# Fitting two helices to an Undibacterium porin

How does a helix hold on to a β-sheet? The strands have largely spent their backbone hydrogen bonds on one another, so a binder must work mainly with side chains. On this porin family protein from Undibacterium, the site mixes valines and aromatic rings with polar and charged groups, all to be matched by a two-helix minibinder of 63 residues.

Target sequence: MLKKVAVALTLVAAFASAQAQSNNAFYAGADIGNTKVDGLDSADKLSYGIFGGYKFNDNVAAELNVRHLAKWNSVNVSQTGLSVLGIVPVSKEFSVYGRLGYNNLSASASSGNTTVTASTSGALYGVGVNFQVNKEVGIRAEYQRPASDTKNFSVGVHYSF

Starting binder: SLENFELFFDVFDAIYDAAKDDFGDSDDPEEKAFYELAEKIFGPIGEAAYEKYEEELLKELLQ

This is the structural model for those sequences.
């Protein structure tokens, strides 16, 4: 009797957890933006990337991203990041968020058949605002510091599933 | 709450000012076009947020 009740309660809890997971906690999106690197005059470049993440609750999400940050002459700068977002809901539609993460910035240059790559890793932070068009689709703007000498301003769209 | 709307506007305005200072006055046509696109998208969003804020403020004044 007692073991059968425990099994039943476990199955109900698992079902409830599955229903919570189907509550559009995952998201994926893309962004476009501009990057500025200190000391590289006229090096402001169009950026673009994709991101995906998981919203643990109304206040906390984790996110992975890959982004082309900039190009200067033959040097391409790419970003790969892992971040935690702290979210403050303002209303059903509006929220603000802060980002704290870690990212790798990879600079690649090619000449002929030779490619030279250098990379650095460090803390990543940003602040942003989000507008939810509906329960699945949101639009965000974010100002981000991938490094102490690097700034990015981006606009992105994301879909929750 | 009114405090959360004020935080939203503080963050919104900080992002706008930083983006304008760093990117909005650029001579690069692609950067200028991006900034103009971002304003086109987020201008109305900022206005909508302000309208919601005013509604909330009016409710508090009438209580």
């Amino acid at each position: 009797m007692l073991k059968k009740v425990a099994v039943a309660l476990t199955l109900v809890a698992a079902f409830a957890s599955a229903q919570a997971q189907s509550n559009n906690a995952f998201y994926a999106g893309a962004d476009i933006g501009n990057t500025k690197v200190d000391g590289l005059d006229s090096a402001d470049k169009l950026s673009y990337g994709i991101f995906g993440g998981y919203k643990f609750n109304d206040n906390v999400a984790a996110e992975l991203n890959v982004r082309h940050l900039a190009k200067w002459n033959s040097v391409n700068v790419s970003q790969t990041g892992l971040s935690v977002l702290g979210i403050v809901p303002v209303s059903k539609e509006f929220s603000v968020y802060g980002r704290l993460g870690y990212n790798n910035l990879s600079a690649s240059a090619s000449s002929g058949n030779t490619t030279v790559t250098a990379s650095t890793s460090g803390a990543l932070y940003g602040v942003g605002v989000n507008f939810q068009v509906n329960k699945e689709v949101g639009i965000r703007a974010e100002y981000q510091r991938p490094a102490s000498d690097t700034k990015n301003f981006s606009v992105g769209v994301h879909y929750s599933f | 709450s009114l405090e959360n709307f004020e935080l939203f506007f503080d963050v919104f305005d900080a992002i706008y000012d930083a983006a304008k200072d760093d990117f909005g006055d650029s001579d690069d046509p692609e950067e200028k076009a991006f900034y103009e696109l971002a304003e086109k998208i987020f201008g109305p969003i900022g206005e909508a947020a302000y309208e919601k804020y005013e509604e909330e403020l009016l409710k508090e004044l009438l209580q």

All structures and binding effects here are computed, not measured. Each variant is compared with the working design, the best so far. Residues belong to the binder unless marked as the target's.

## F5N + E31V + A38D

Would F5N + E31V + A38D hurt the binder's grip on the target?

Prediction: Yes, badly. N5 only grazes target V90, which the phenylalanine covered. V31 keeps target N34 and adds L46, while D22 loses its salt bridge to target K151. D38 puts a carboxylate against target F153 and V155, probably a costly place for a charge.

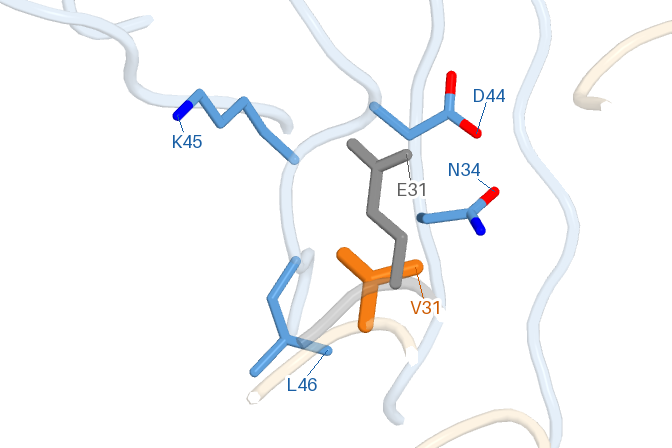
E31V near target N34, K45 and L46, with the old side chain gray, the new one orange and the target blue. Here and below, any dashes link polar atoms that lie close in one sampled model; only those that persist from model to model count as bonds in the text.

## E31D + F34L + A49V

Does E31D + F34L + A49V push affinity up or down?

Prediction: Far down, with no reliable placement of the binder. In the working design, F34 spans target I32–N34 and F153–V155, E31 touches target N34, and A49 meets target F94. Leucine may cover less than the ring does, but the three effects cannot be separated.

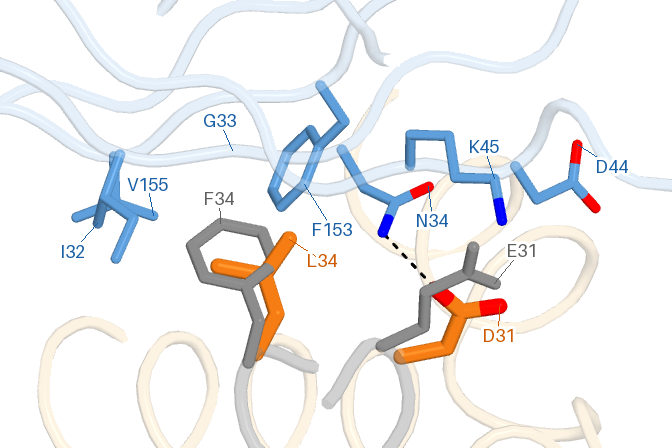
F34L and E31D near target I32, N34, K45 and F153.

## F8A + V11R + A19V

What is the verdict on F8A + V11R + A19V?

Prediction: Strongly detrimental, leaving the binding geometry uncertain. F8 and V11 share a nonpolar patch around target V96 and V129. Removing the ring and adding a charge plausibly spoils that fit, while valine may crowd the spot where A19 meets target F153.

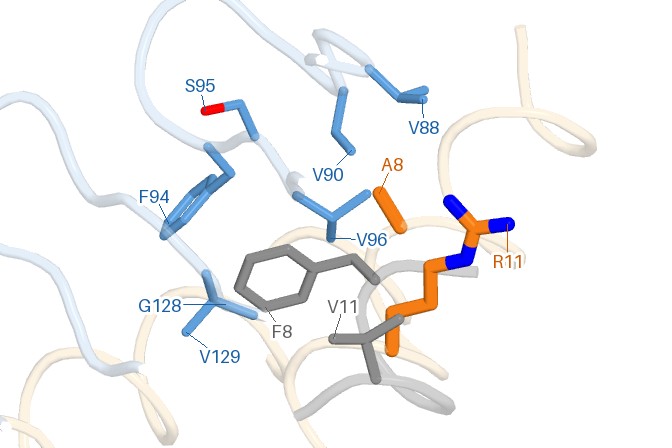
F8A and V11R, overlaid on the working design's pose, near target F94, V96 and V129.

## E31D + F34I + A48G + A49Q

What does E31D + F34I + A48G + A49Q do to affinity?

Prediction: It lowers it sharply, even though D31 forms a salt bridge with target K45. I34 keeps most of the ring's neighbors but loses target V155, as does F42. Q49 still touches target F94, whereas G48 drops a marginal contact there and may loosen the second helix.

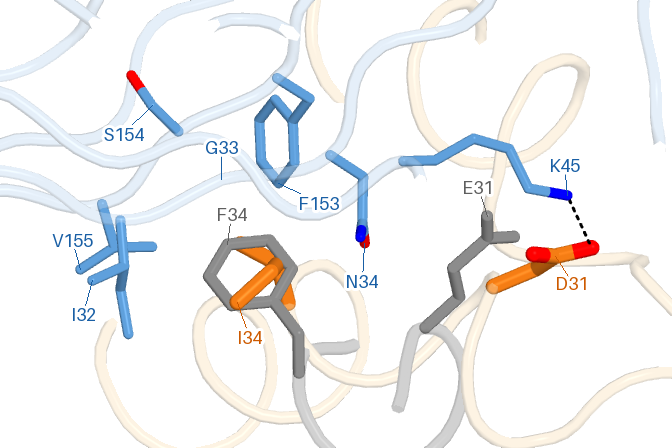
F34I and E31D near target I32, K45, F153 and V155.

## N4R + A18M + K52A

Would N4R + A18M + K52A weaken binding?

Prediction: No, it would improve it. R4 keeps the hydrogen bond to the backbone of target P89 and extends its reach from target V90 to V88. M18 offers target Y143 a longer nonpolar side chain. A52 gives up the salt bridge to target E93, while D28 gains one to target K45. Added coverage may explain the gain, though no mutation is isolated. This becomes the working design.

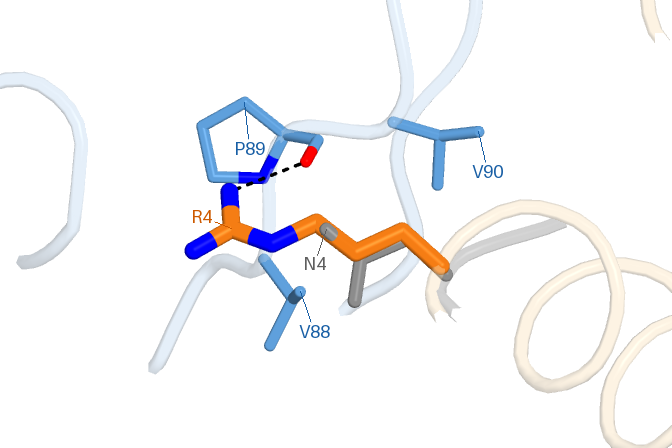
N4R beside target V88, P89 and V90.

## A19F + D22P + D28R

Which way does A19F + D22P + D28R move affinity?

Prediction: Steeply down, and no convincing complex emerges. Proline cannot reproduce the hydrogen bond from D22 to target Y143 or its salt bridge to target K151, and it tends to disrupt helices. R28 reverses the charge paired with target K45, and F19 may be too bulky against target F153.

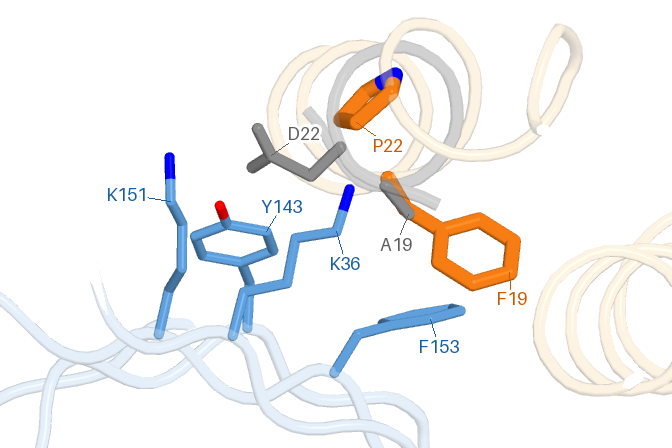
D22P and A19F, overlaid on the working design's pose, near target K36, Y143, K151 and F153.

## F12P + F34L + A48P

How does F12P + F34L + A48P fare?

Prediction: Very poorly, with the binder's position unresolved. The rings that met target V129 (F12) and target I32 and F153 (F34) are gone. Each helix also receives a proline, which lacks the backbone NH a helix needs, so the fold itself may suffer.

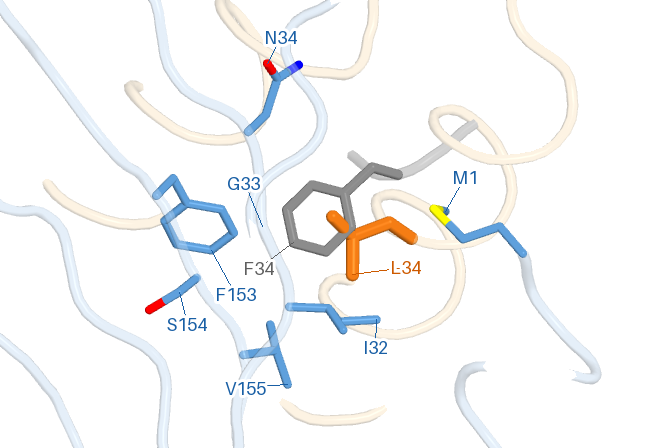
F34L near target I32, N34, F153 and V155.

## R4K + L7W + E30D + F42Y

What happens to affinity with R4K + L7W + E30D + F42Y?

Prediction: It falls a long way, and the docking is uncertain. Tryptophan may not fit where L7 meets target V88 and V96. Y42 brings a hydroxyl toward target V129, I139 and V155. K4 and D30 preserve their charges, the latter at a position near the like-charged target D44. No single cause is established.

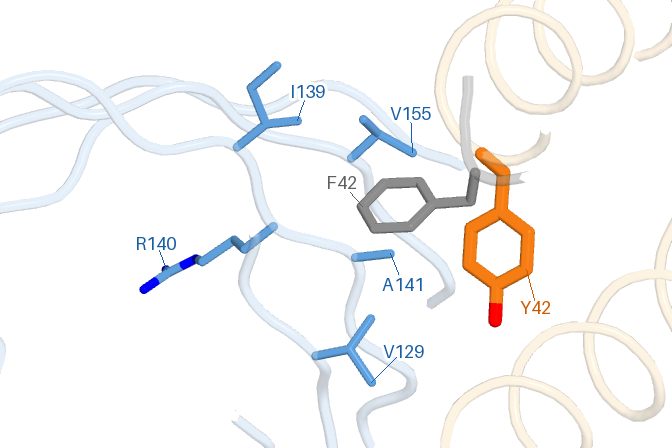
F42Y near target V129, I139, A141 and V155.

## L37I + A38N + I45A + A49F

Would L37I + A38N + I45A + A49F loosen the binder's hold?

Prediction: Yes, greatly, leaving no dependable arrangement. A45 removes most of a side chain that touched target F94 and F131, while F49 adds bulk beside target F94. N38, like D38 earlier, places a larger, polar group where alanine met target F153. L37 only skimmed target I32, so its replacement probably matters less.

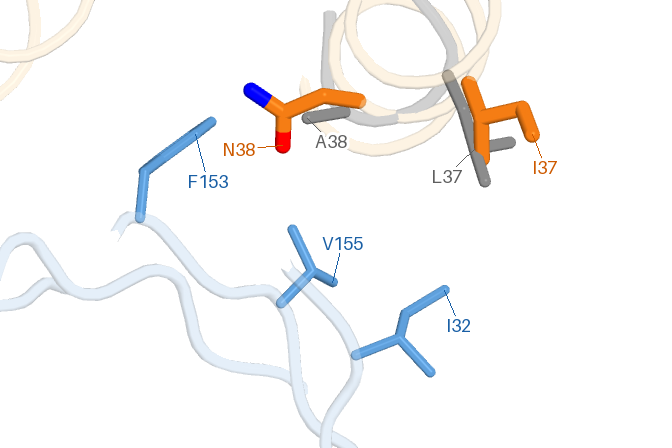
A38N and L37I, overlaid on the working design's pose, near target I32, F153 and V155.

## F8Y + E31R + L37E + F42Y

Does affinity rise or fall with F8Y + E31R + L37E + F42Y?

Prediction: It falls. Y8 keeps the phenylalanine's neighbors, E37 makes no lasting contact, and Y42 shifts from the patch around target I139 to target F153. R31 hydrogen-bonds to the backbone of target T35 but forfeits salt bridges to target K36 and K45. A positive charge beside those lysines may contribute to the loss.

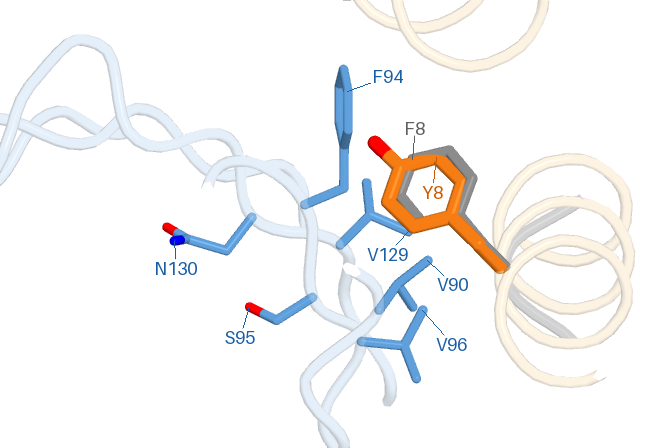
F8Y near target V90, F94, V96 and V129.

## F34L + F42K + A52G

Your verdict on F34L + F42K + A52G?

Prediction: Severely detrimental, with no trustworthy binding mode. Both interface rings of the second helix disappear, and K42 brings a charge to a position facing target V129, I139 and V155, which is probably unfavorable. G52 removes only a faint contact with target F94.

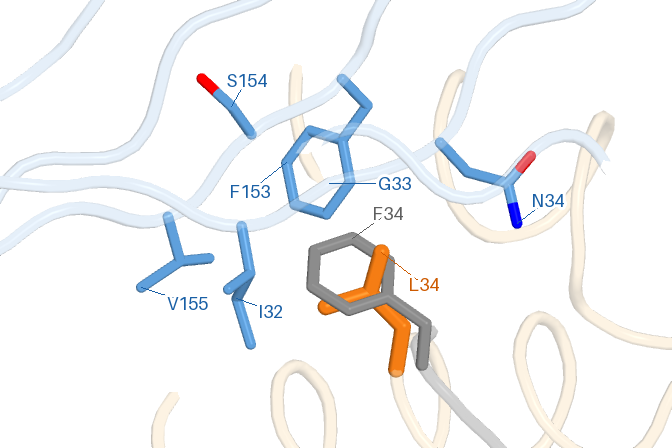
F34L beside target I32, G33, F153 and V155.

## Y35W + F42M + P44E + E47D

How does Y35W + F42M + P44E + E47D affect affinity?

Prediction: It raises it. W35 reaches target F153, where tyrosine had no lasting contact. M42 also moves onto target F153, leaving the patch around target I139. Y42 made that move too, so it cannot alone explain the gain. F23 adds target K151 and N152, while L7, V11 and I15 lose some contacts. E44 and D47 stay clear of the target, although removing a proline may steady the helix. All four mutations join the working design.

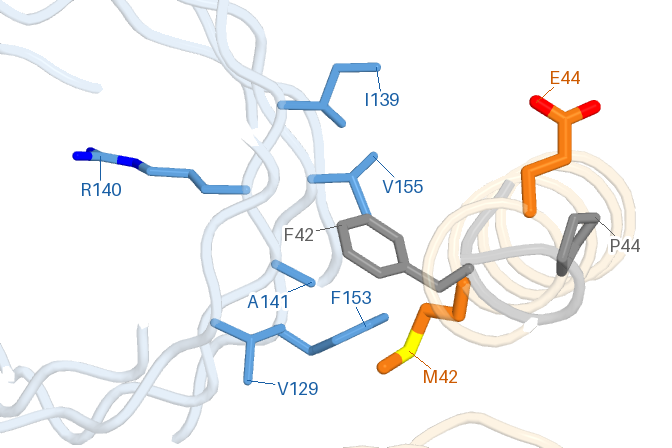
F42M and P44E, with target V129, I139, F153 and V155.

## F5Y + F12Y + D28N

Would F5Y + F12Y + D28N hurt binding?

Prediction: No, it should hold about steady. Y5 keeps target V90 but loses S91, and Y12 only brushes target V129, which phenylalanine lay against. Neither D28 nor N28 now engages the target. These positions appear to tolerate modest changes, and the working design stands.

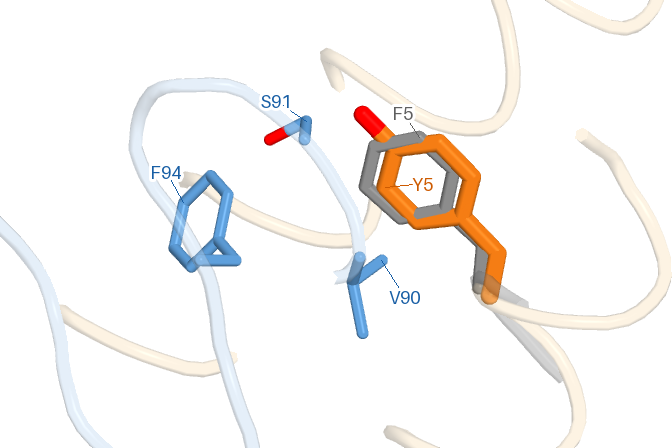
F5Y beside target V90, S91 and F94.

## F5Y + E30A + Q63N

Does F5Y + E30A + Q63N push affinity up or down?

Prediction: Neither, it seems. Y5 again retains target V90, A30 gives up target L46, and position 63 stays off the interface. A48 loses target F131 and A52 loses target F94, suggesting that these contacts contribute little. Nothing is carried forward.

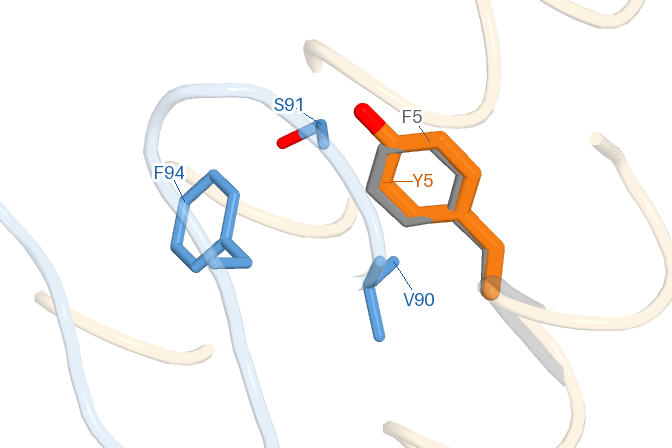
F5Y near target V90, S91 and F94.

## A19H + F23D + E31K + F34E

What should we make of A19H + F23D + E31K + F34E?

Prediction: It is highly detrimental, and the binder finds no clear seat. A19, F23 and F34 all touch target F153, and the two rings also cover target N34. Histidine and two carboxylates probably cost too much to bury there, while K31 puts a like charge beside target K45.

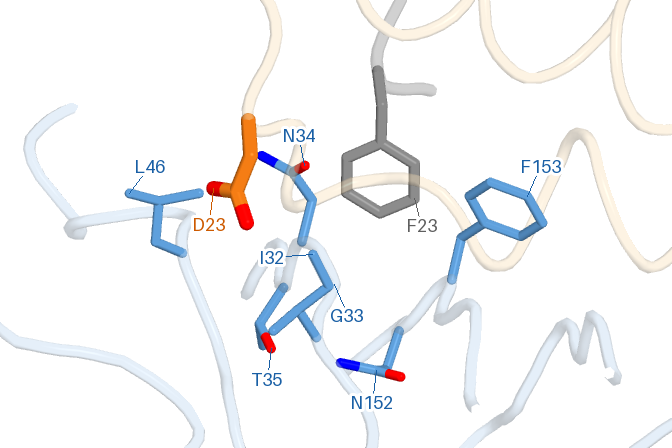
F23D, overlaid on the working design's pose, near target N34, T35, N152 and F153.

## F8Y + F34L + A49P

What does F8Y + F34L + A49P do to affinity?

Prediction: It lowers it. Y8 again preserves its contacts, and P49 still meets target F94, though it may strain the helix. L34 retains target I32 and L46 but loses G33, N34 and F153. Leucine here can therefore support a modelled complex, but it covers less of the sheet.

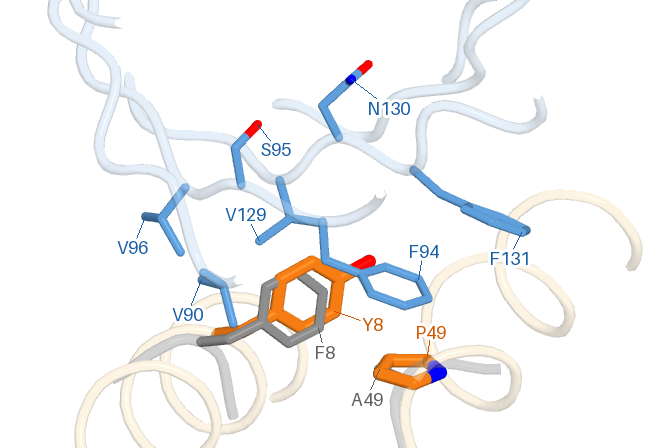
F8Y and A49P near target F94, V96, V129 and F131.

## R4Q + F23Y + A48L + A52S

Would R4Q + F23Y + A48L + A52S weaken the binder's grip?

Prediction: Yes, by a wide margin. Q4 keeps arginine's contacts. Y23 gains a hydrogen bond to the backbone of target N34 but loses target T35, K151 and N152. L48 retains target F131 without F94, which S52 only grazes. Thinner packing may contribute, but the contacts do not fully explain so large a drop.

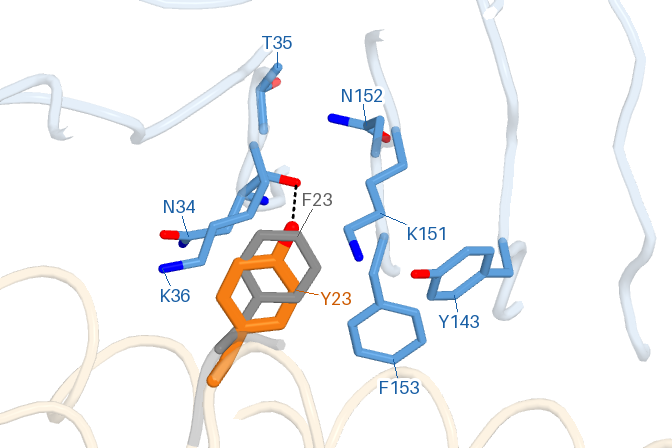
F23Y near target N34, K36, K151 and F153.

## G43A + A48L + A52K

Which way does G43A + A48L + A52K shift affinity?

Prediction: Neither way, to any clear degree. A43 stays off the target, and L48 touches target F94 and F131 as alanine did, so leucine here need not be harmful. K52 restores the salt bridge to target E93 without evident benefit, perhaps because water competes for the charges. The working design is unchanged.

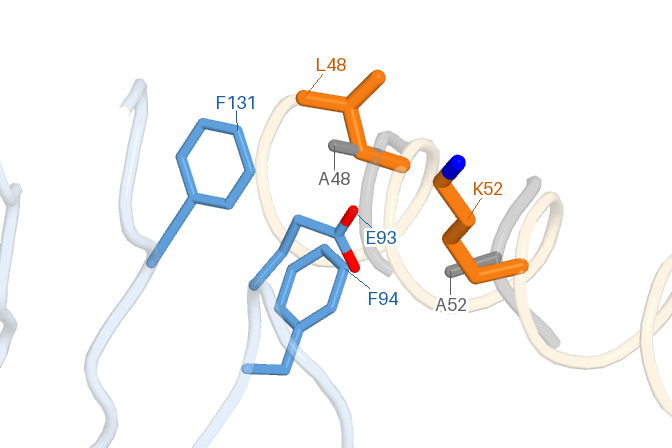
A48L and A52K beside target E93, F94 and F131.

## What the predictions favor

The best design carries N4R + A18M + K52A and Y35W + F42M + P44E + E47D. It is predicted to bind far better than the starting binder, with a confidently modelled interface.

Final binder: SLERFELFFDVFDAIYDMAKDDFGDSDDPEEKAFWELAEKIMGEIGDAAYEAYEEELLKELLQ

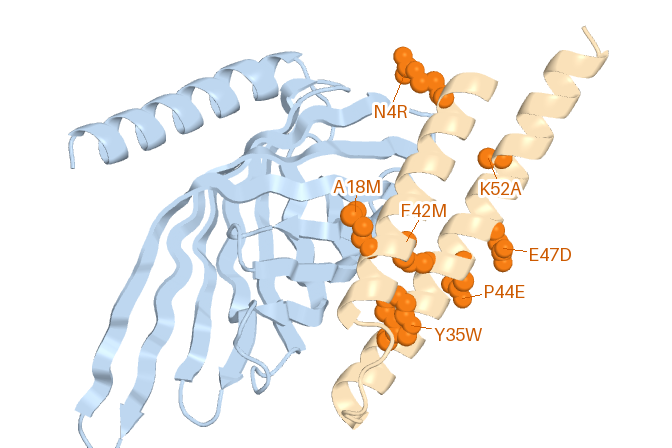
The final complex, with the target pale blue, the binder pale orange and the side chains that differ from the start as orange spheres.

Because mutations come in groups, single-position preferences are inferences. The predictions favor nonpolar coverage of two regions. Around target F153, that means phenylalanines at 23 and 34, a small A19 and A38, and I15, W35 and M42. Around target V90, F94, V96 and F131, it means F8, aliphatic residues at 7, 11 and 45, and a small A49.

At the margins, the favored design uses R4 to hydrogen-bond to the backbone of target P89, M18 to cover target Y143, and the D22 carboxylate to pair with target Y143 and K151. Positions 5, 12, 30, 48 and 52 allow some variety.

The predictions argue against replacing the ring at 34, putting charges against nonpolar patches, introducing prolines into the helices, and placing a positive residue at 31 near the target's lysines. An added salt bridge or hydrogen bond is not enough reason to expect tighter binding, especially when packing is lost.